Engineer: A phenylalanine on one of the target's helices, with leucines and lysines nearby, marks our site on a euryarchaeal nicotinamide-nucleotide adenylyltransferase.

The target is: MSRGLFIGRFQPFHNGHYNAIKDILKMEDEVIICVASSQLSYTISNPFSSGERIEMILRSIKEMRDRVIILSTPNIESNSLWVENIIDTFPSFDKVYTNNTLVRLLWEKRGYKVSEVKFHQKNDFNGTLIRELISLDKKWENLVPVETRKYIQEIGGEKRIKDIVKIEEKLRDGAV

The starting 72-residue minibinder is: QESIFIEAWNVIYEVRENNPDMDLAELKKKIRKAKRKLIKKFKKEGVSDEDLEAVERLFDRGERIIEDDEDQ

Predicted starting complex, target first:
């Protein structure tokens, strides 16, 4: 049985992430979805809590759920301790899937095979697009799975993001 | 509409991906050139001033993301 590790922030979970998981499961029996930066919420870059991000994923992957393990990891100042903590606290995995150059280096130094996720190199980049569209009151709903959209609307996520942006704009204007 | 915002964002992404060895200053110049070309196209297509302004904000955000990657 093979198991991959897929690391992302999922802010929010989106179609690029969903398609990456499907592609990984063509090559692996199972995948651990690692929700990174699990301690961050209610900021422009990280508006959703880890529990909310896990919920988006769970609701969106129903047909693959028995092949997916969802875990989270906080940021740790030392990159080597971050890697060590994952190795110690996660179930075993054979291969890491990431498009982040630093993450690739960290895991390769520990002897893991690392693969890029084709056509999804912009996953964090697309998360930023979705957050910007929400803040600009432009259509974003087709960029995420239907169940992720429903959940974001259920928790008032659009208003949350707009409010956070307004707060930060006021702080920036006040500083200048 | 949503299709112009996706198009704009993909242009930013493609400029970065097609020029991995380019220094930051040249990359930003290329992104700004792509922005001007796309804004001109959208104006000809009748895109509203409000939506054009939103496209400009997306390019500005994309530039900052690339800048942050370089500083890491």
């Amino acid at each position: 049985m093979s198991r991959g590790l897929f690391i992302g922030r999922f802010q929010p979970f989106h179609n690029g992430h969903y398609n990456a998981i499907k592609d990984i499961l063509k090559m692996e029996d199972e995948v651990i979805i690692c929700v990174a930066s699990s301690q961050l919420s209610y900021t422009i870059s990280n508006p959703f809590s880890s529990g909310e991000r896990i919920e988006m994923i769970l609701r969106s992957i129903k047909e693959m759920r028995d092949r997916v393990i969802i875990l989270s990891t906080p940021n740790i100042e030392s990159n080597s301790l971050w890697v060590e903590n994952i190795i110690d606290t996660f179930p075993s995995f054979d291969k890491v899937y990431t498009n982040n150059t630093l993450v690739r280096l960290l895991w390769e130094k520990r002897g893991y095979k690392v693969s890029e996720v084709k056509f999804h190199q912009k996953n964090d980049f697309n998360g930023t697009l979705i957050r910007e569209l929400i803040s600009l009151d432009k259509k974003w709903e087709n960029l995420v799975p239907v169940e992720t959209r429903k959940y974001i609307q259920e928790i008032g996520g659009e208003k949350r993001i707009k409010d956070i942006v307004k707060i930060e704009e006021k702080l920036r204007d006040g500083a200048v | 509409q949503e299709s112009i915002f996706i198009e704009a964002w993909n242009v930013i992404y493609e400029v970065r991906e097609n020029n991995p060895d380019m220094d930051l200053a040249e990359l930003k110049k290329k992104i700004r050139k792509a922005k001007r070309k796309l804004i001109k196209k959208f104006k000809k297509e009748g895109v509203s001033d409000e939506d054009l302004e939103a496209v400009e904000r997306l390019f500005d955000r994309g530039e900052r993301i690339i800048e942050d990657d370089e500083d890491q």

How do they meet?

Analyst: The binder's first helix lays W9, I12 and Y13 against that phenylalanine, target F125. Its third helix faces target E132, L136 and K138. All structures and outcomes here are model predictions, untested by experiment.

Engineer: What does E2D+F5Y+R16H do to the binder?

Analyst: It scores below the start, which remains the working design. Originally, E2 hydrogen-bonds to target N142, F5 rests against target L133 and K138, and R16 has no lasting contact. A shorter acid or an added ring hydroxyl might fit poorly, but the mutant cannot be placed reliably.

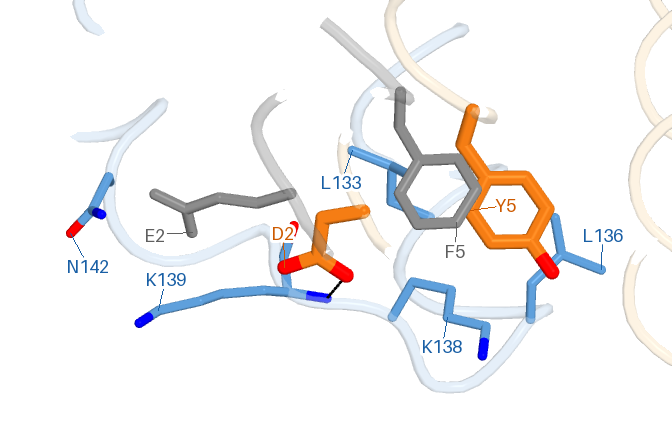
F5Y and E2D near target L133, K138 and N142, with old side chains gray, new ones orange and target residues blue. The close-ups each come from a single predicted structure, whose polar contacts are dashed; the description keeps to bonds found in a majority of the models.

Engineer: And I12V+R57H?

Analyst: This mutant is predicted to bind more tightly and becomes the working design. Valine keeps isoleucine's contact with target F125. Histidine stays against target L136, trading arginine's salt bridge to E169 for a hydrogen bond to E132. That trade may help, though neither edit appears alone. Binder R64 also comes near the similarly charged target R172.

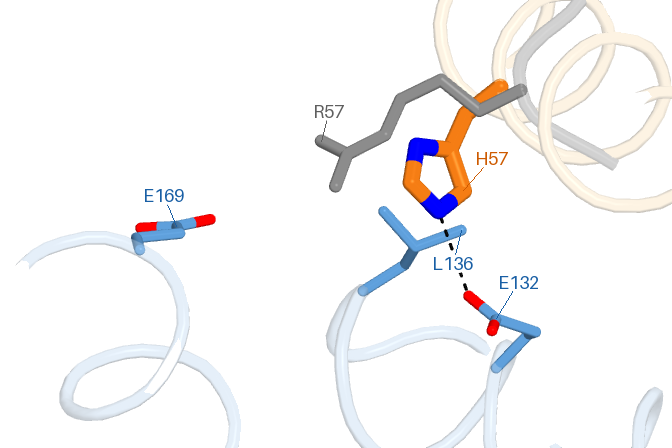
R57H with target E132, L136 and E169.

Engineer: How about W9F+R61H?

Analyst: It scores far below the working design, with no trustworthy pose. W9 lies against target F125, T128 and L129 and hydrogen-bonds to F125's backbone, while R61 forms a salt bridge with target E132. Phenylalanine lacks tryptophan's ring NH, and histidine is shorter than arginine and mostly neutral, so either loss could matter.

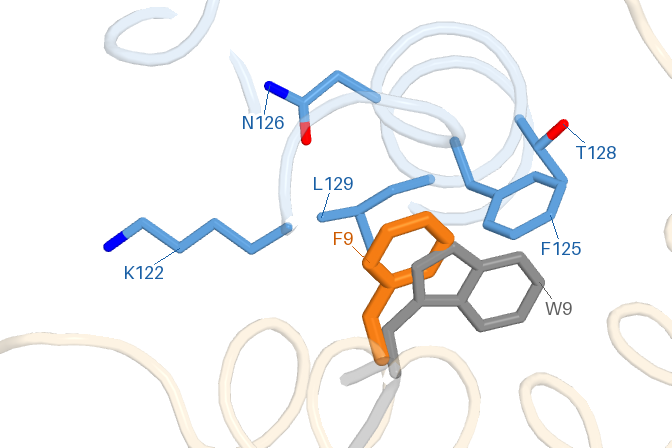
W9F with target F125, T128 and L129.

Engineer: What happens with E70K?

Analyst: It is predicted to strengthen binding, so we keep it. Neither residue, near the end of the third helix, holds a target contact. The close approach of binder R64 to target R172 disappears, perhaps easing repulsion, but any effect is indirect.

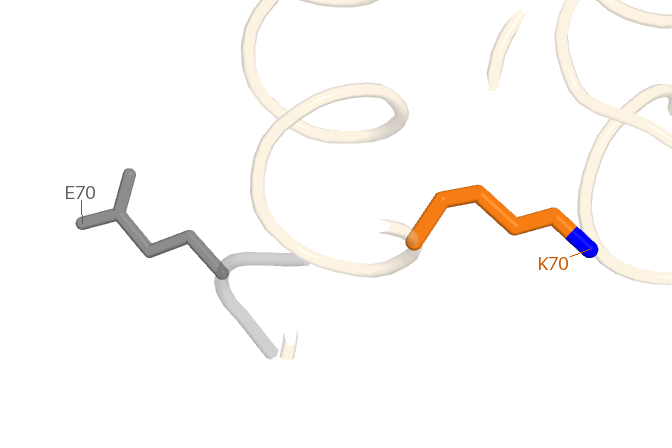
E70K, with the old binder laid onto the new pose and no target residue close enough to draw.

Engineer: Where does Q1D+E50S+K70A land?

Analyst: It scores above the working design and replaces it. D1 grazes target K139, where glutamine had no regular partner. S50 hydrogen-bonds to target K138 in place of glutamate's salt bridge, and position 70 stays clear. Binder E2 gains hydrogen bonding to target N142, including its backbone, while approaching negatively charged E141. The credit cannot be divided among the edits.

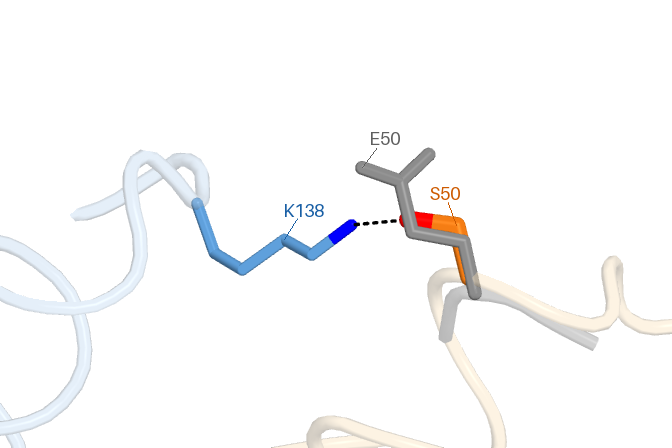
E50S with target K138.

Engineer: What about N10G+L58N+I65V?

Analyst: That is predicted to destabilize the complex severely, leaving its geometry uncertain. In the working design, N10 hydrogen-bonds to target K122, L58 nestles against target L129 and E132, and I65 skims F125 and T128. Glycine removes the bonding side chain and may loosen the helix, while asparagine puts a polar group beside a leucine. Both are plausible costs.

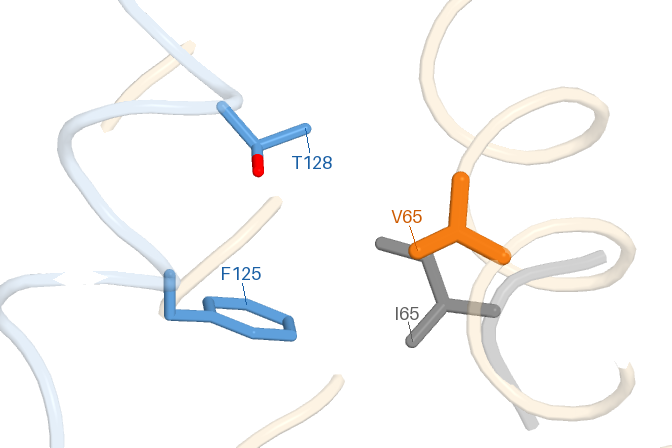
I65V laid onto the earlier design's pose, with target F125 and T128.

Engineer: And E2M+L58F+R61E?

Analyst: This mutant scores far below the working design, and its placement is unreliable. Methionine cannot reproduce E2's hydrogen bonds to target N142, and phenylalanine may crowd L58's spot beside target L129. R61E puts an acid where a salt bridge to target E132 was, which probably repels.

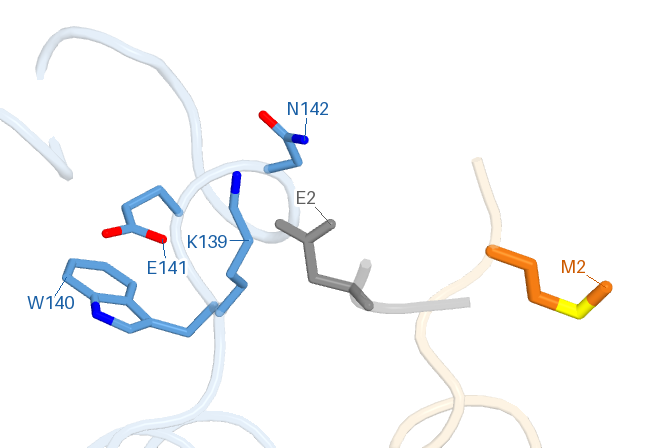
E2M laid onto the earlier design's pose, with target K139, W140, E141 and N142.

Engineer: What does I4P do?

Analyst: It scores about level, so we keep isoleucine. Neither residue engages the target, although binder E2 loses its contact with target K139 and its bond to N142's backbone, and moves away from E141. Proline may be tolerated because it sits so early in the helix.

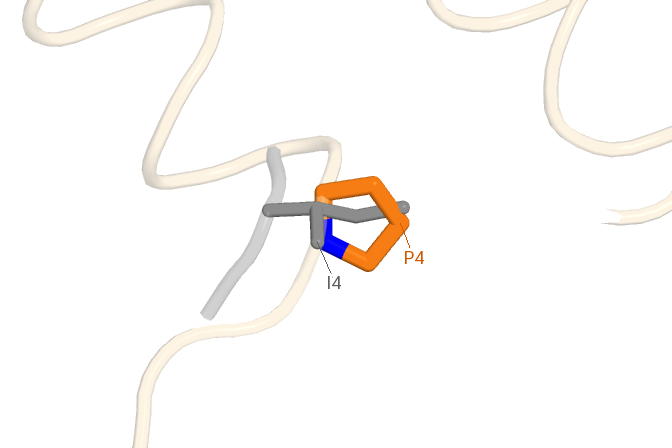
I4P, with no target residue close enough to draw.

Engineer: How does D1Q+F5W+A54N fare?

Analyst: It is predicted to bind much more weakly, with no dependable pose, and is dropped. Beforehand, D1 brushes target K139, while F5 and A54 both lie against target K138. Enlarging both could overcrowd that lysine, though this is only an inference.

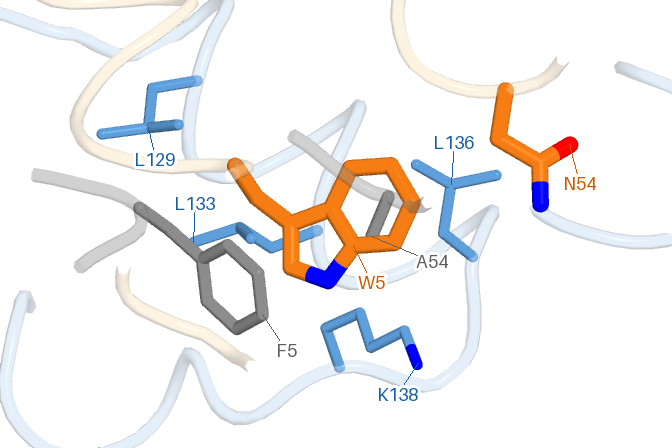
F5W and A54N with target L129, L133, L136 and K138.

Engineer: And I6V?

Analyst: This edit is predicted to stabilize the complex and joins the working design. Valine preserves isoleucine's nonpolar contact with target L143, and binder E2 now reaches that leucine too. The smaller side chain may let the start of the helix settle closer.

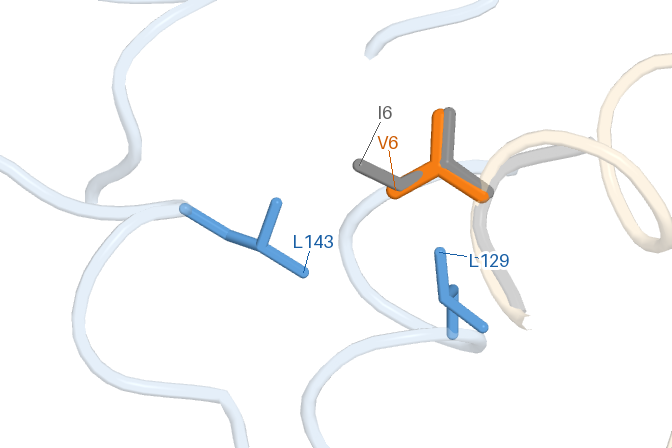
I6V with target L129 and L143.

Engineer: Does K37A change anything?

Analyst: Predicted binding is essentially unchanged, and lysine stays. Position 37 is on the second helix, where neither side chain has a steady target partner.

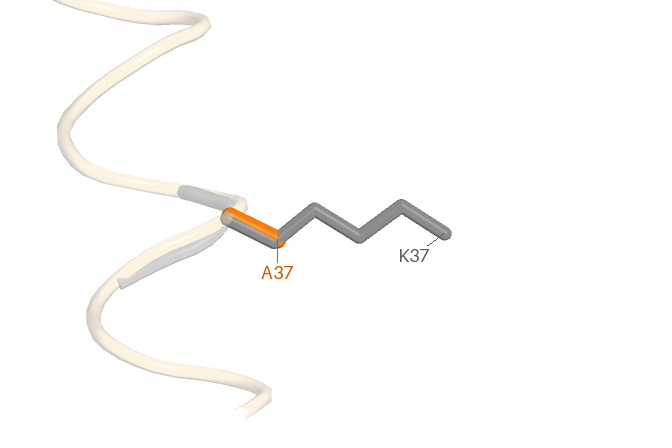
K37A, with no target residue close enough to draw.

Engineer: What about F5L?

Analyst: It is predicted to weaken binding sharply, so F5 stays. Leucine still touches target L133 and K138, but binder E2 loses its contact with target W140 and its bond to E141's backbone. Binder R61 also nears positively charged target R131. The flat ring probably fills this space in a way that leucine cannot, supporting the neighbouring contacts.

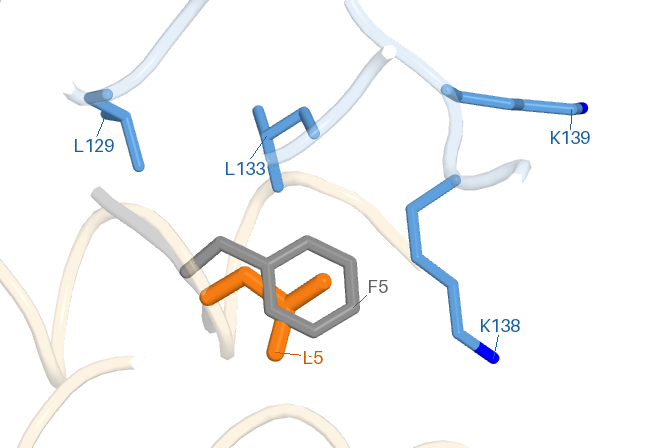
F5L with target L129, L133, K138 and K139.

Engineer: How does E2S+Y13N compare?

Analyst: It scores below the working design. Serine retains a hydrogen bond to target N142 but gives up E2's broader contact along K139 to L143. Y13 hydrogen-bonds to target Q121 and lies against K122 and F125, whereas asparagine holds none of them. Either edit could be responsible.

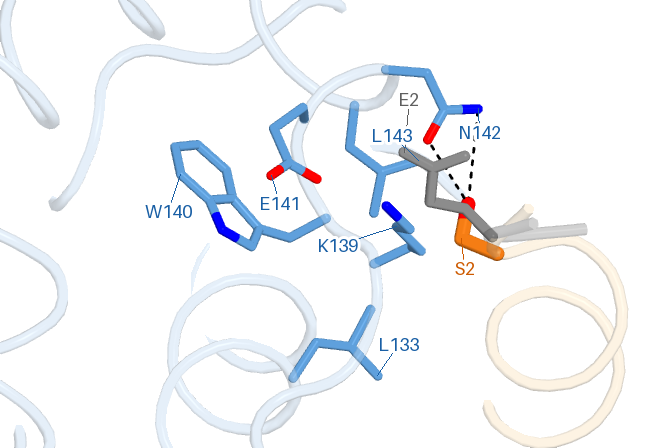
E2S with target K139, W140, E141, N142 and L143.

Engineer: And E2S+K43R?

Analyst: That scores roughly even and is not adopted. Serine again bonds to target N142, while position 43, on the second helix, stays off the target either way. E2's extra contacts thus look dispensable, perhaps offset by repulsion from target E141. This points to Y13N as the previous mutant's problem.

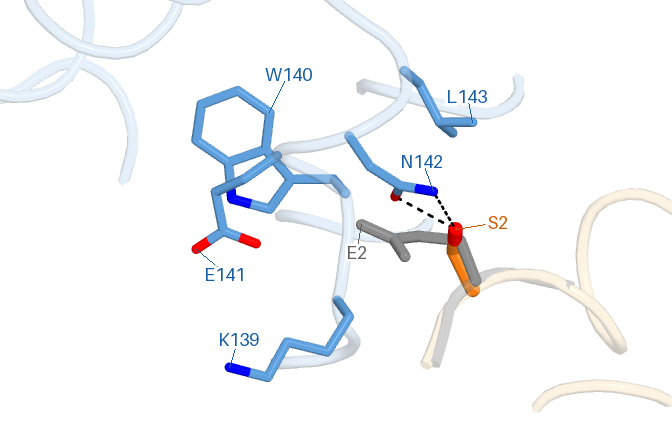
E2S with target K139, W140, E141 and N142.

Engineer: What does Y13T do?

Analyst: It is predicted to weaken binding, so tyrosine stays. Threonine touches target F125 but loses Q121 and K122. Binder N10 also loses its bond to K122, and V12 its contact with F125. As with asparagine, a short side chain seems unable to span this patch.

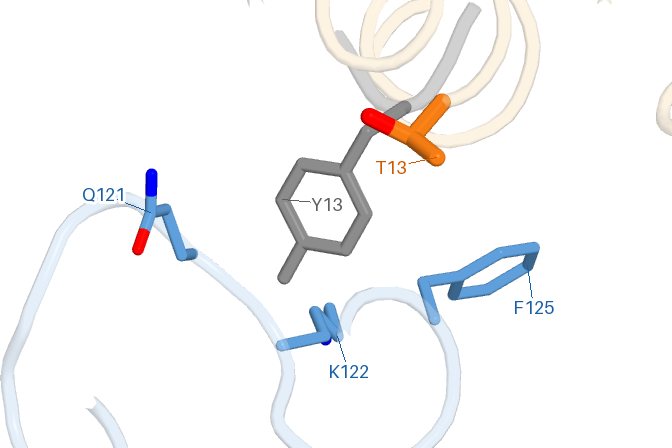
Y13T with target Q121, K122 and F125.

Engineer: What about A54E+L58T+I65V?

Analyst: It scores far below the working design and has no convincing pose. Glutamate might pair with target K138, but needs more room than A54 takes there. Threonine offers target L129 less nonpolar surface than L58, and valine shortens the marginal I65. Every mutant altering L58 fares badly, though always alongside other edits.

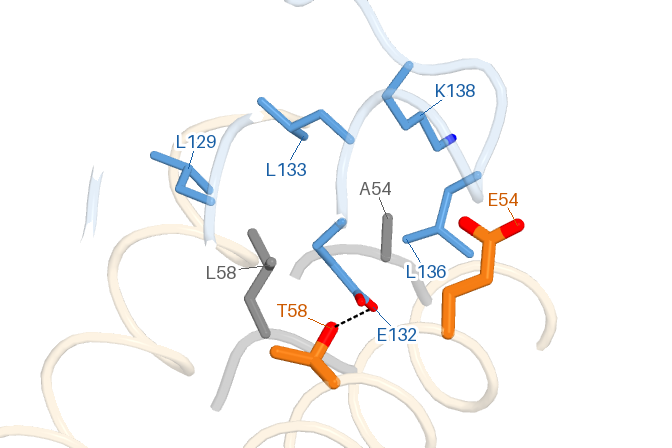
A54E and L58T with target L129, E132, L133, L136 and K138.

Engineer: And I65L?

Analyst: It scores about the same, so I65 remains. Leucine sits more fully against target F125, where isoleucine only skims F125 and T128, but that brings no clear predicted gain.

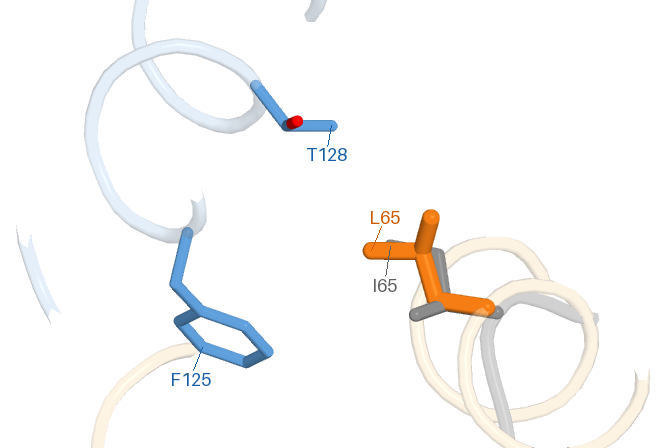
I65L with target F125 and T128.

Engineer: Which design comes out best?

Analyst: The one carrying Q1D+I6V+I12V+E50S+R57H+E70A. It scores far above the start, with a confidently predicted interface.

Its sequence is: DESIFVEAWNVVYEVRENNPDMDLAELKKKIRKAKRKLIKKFKKEGVSDSDLEAVEHLFDRGERIIEDDADQ

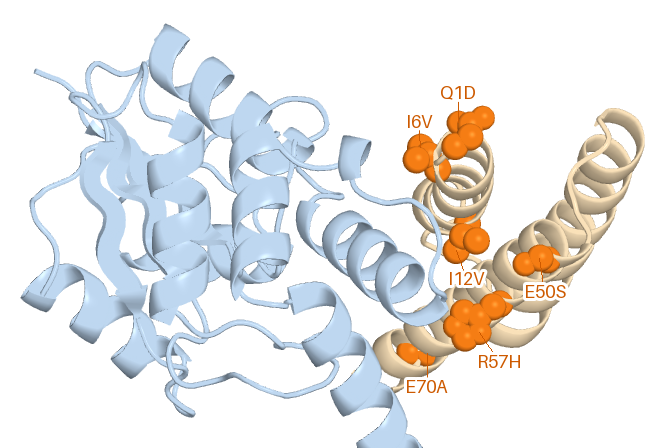
The whole final complex, with the target pale blue, the binder pale orange and side chains that differ from the start as orange spheres.

Engineer: So what does this target want from a binder?

Analyst: The predictions favor aromatic residues along the first helix: F5 against target L133 and K138, Y13 spanning target Q121, K122 and F125, and W9 bonding to F125's backbone. Single edits support F5 and Y13, while W9's case rests on its contacts and a combined mutant. Valine suits position 6 beside target L143, and position 2 can be glutamate or serine, bonding to target N142.

On the third helix, they favor nonpolar L58 against target L129, H57 and positive R61 facing target E132, and small A54 with polar S50 and acidic D51 around target K138, though none is varied alone. They argue against replacing the rings at 5 and 13 with smaller side chains and, less certainly, against changing L58, crowding target K138 or pointing an acid at target E132.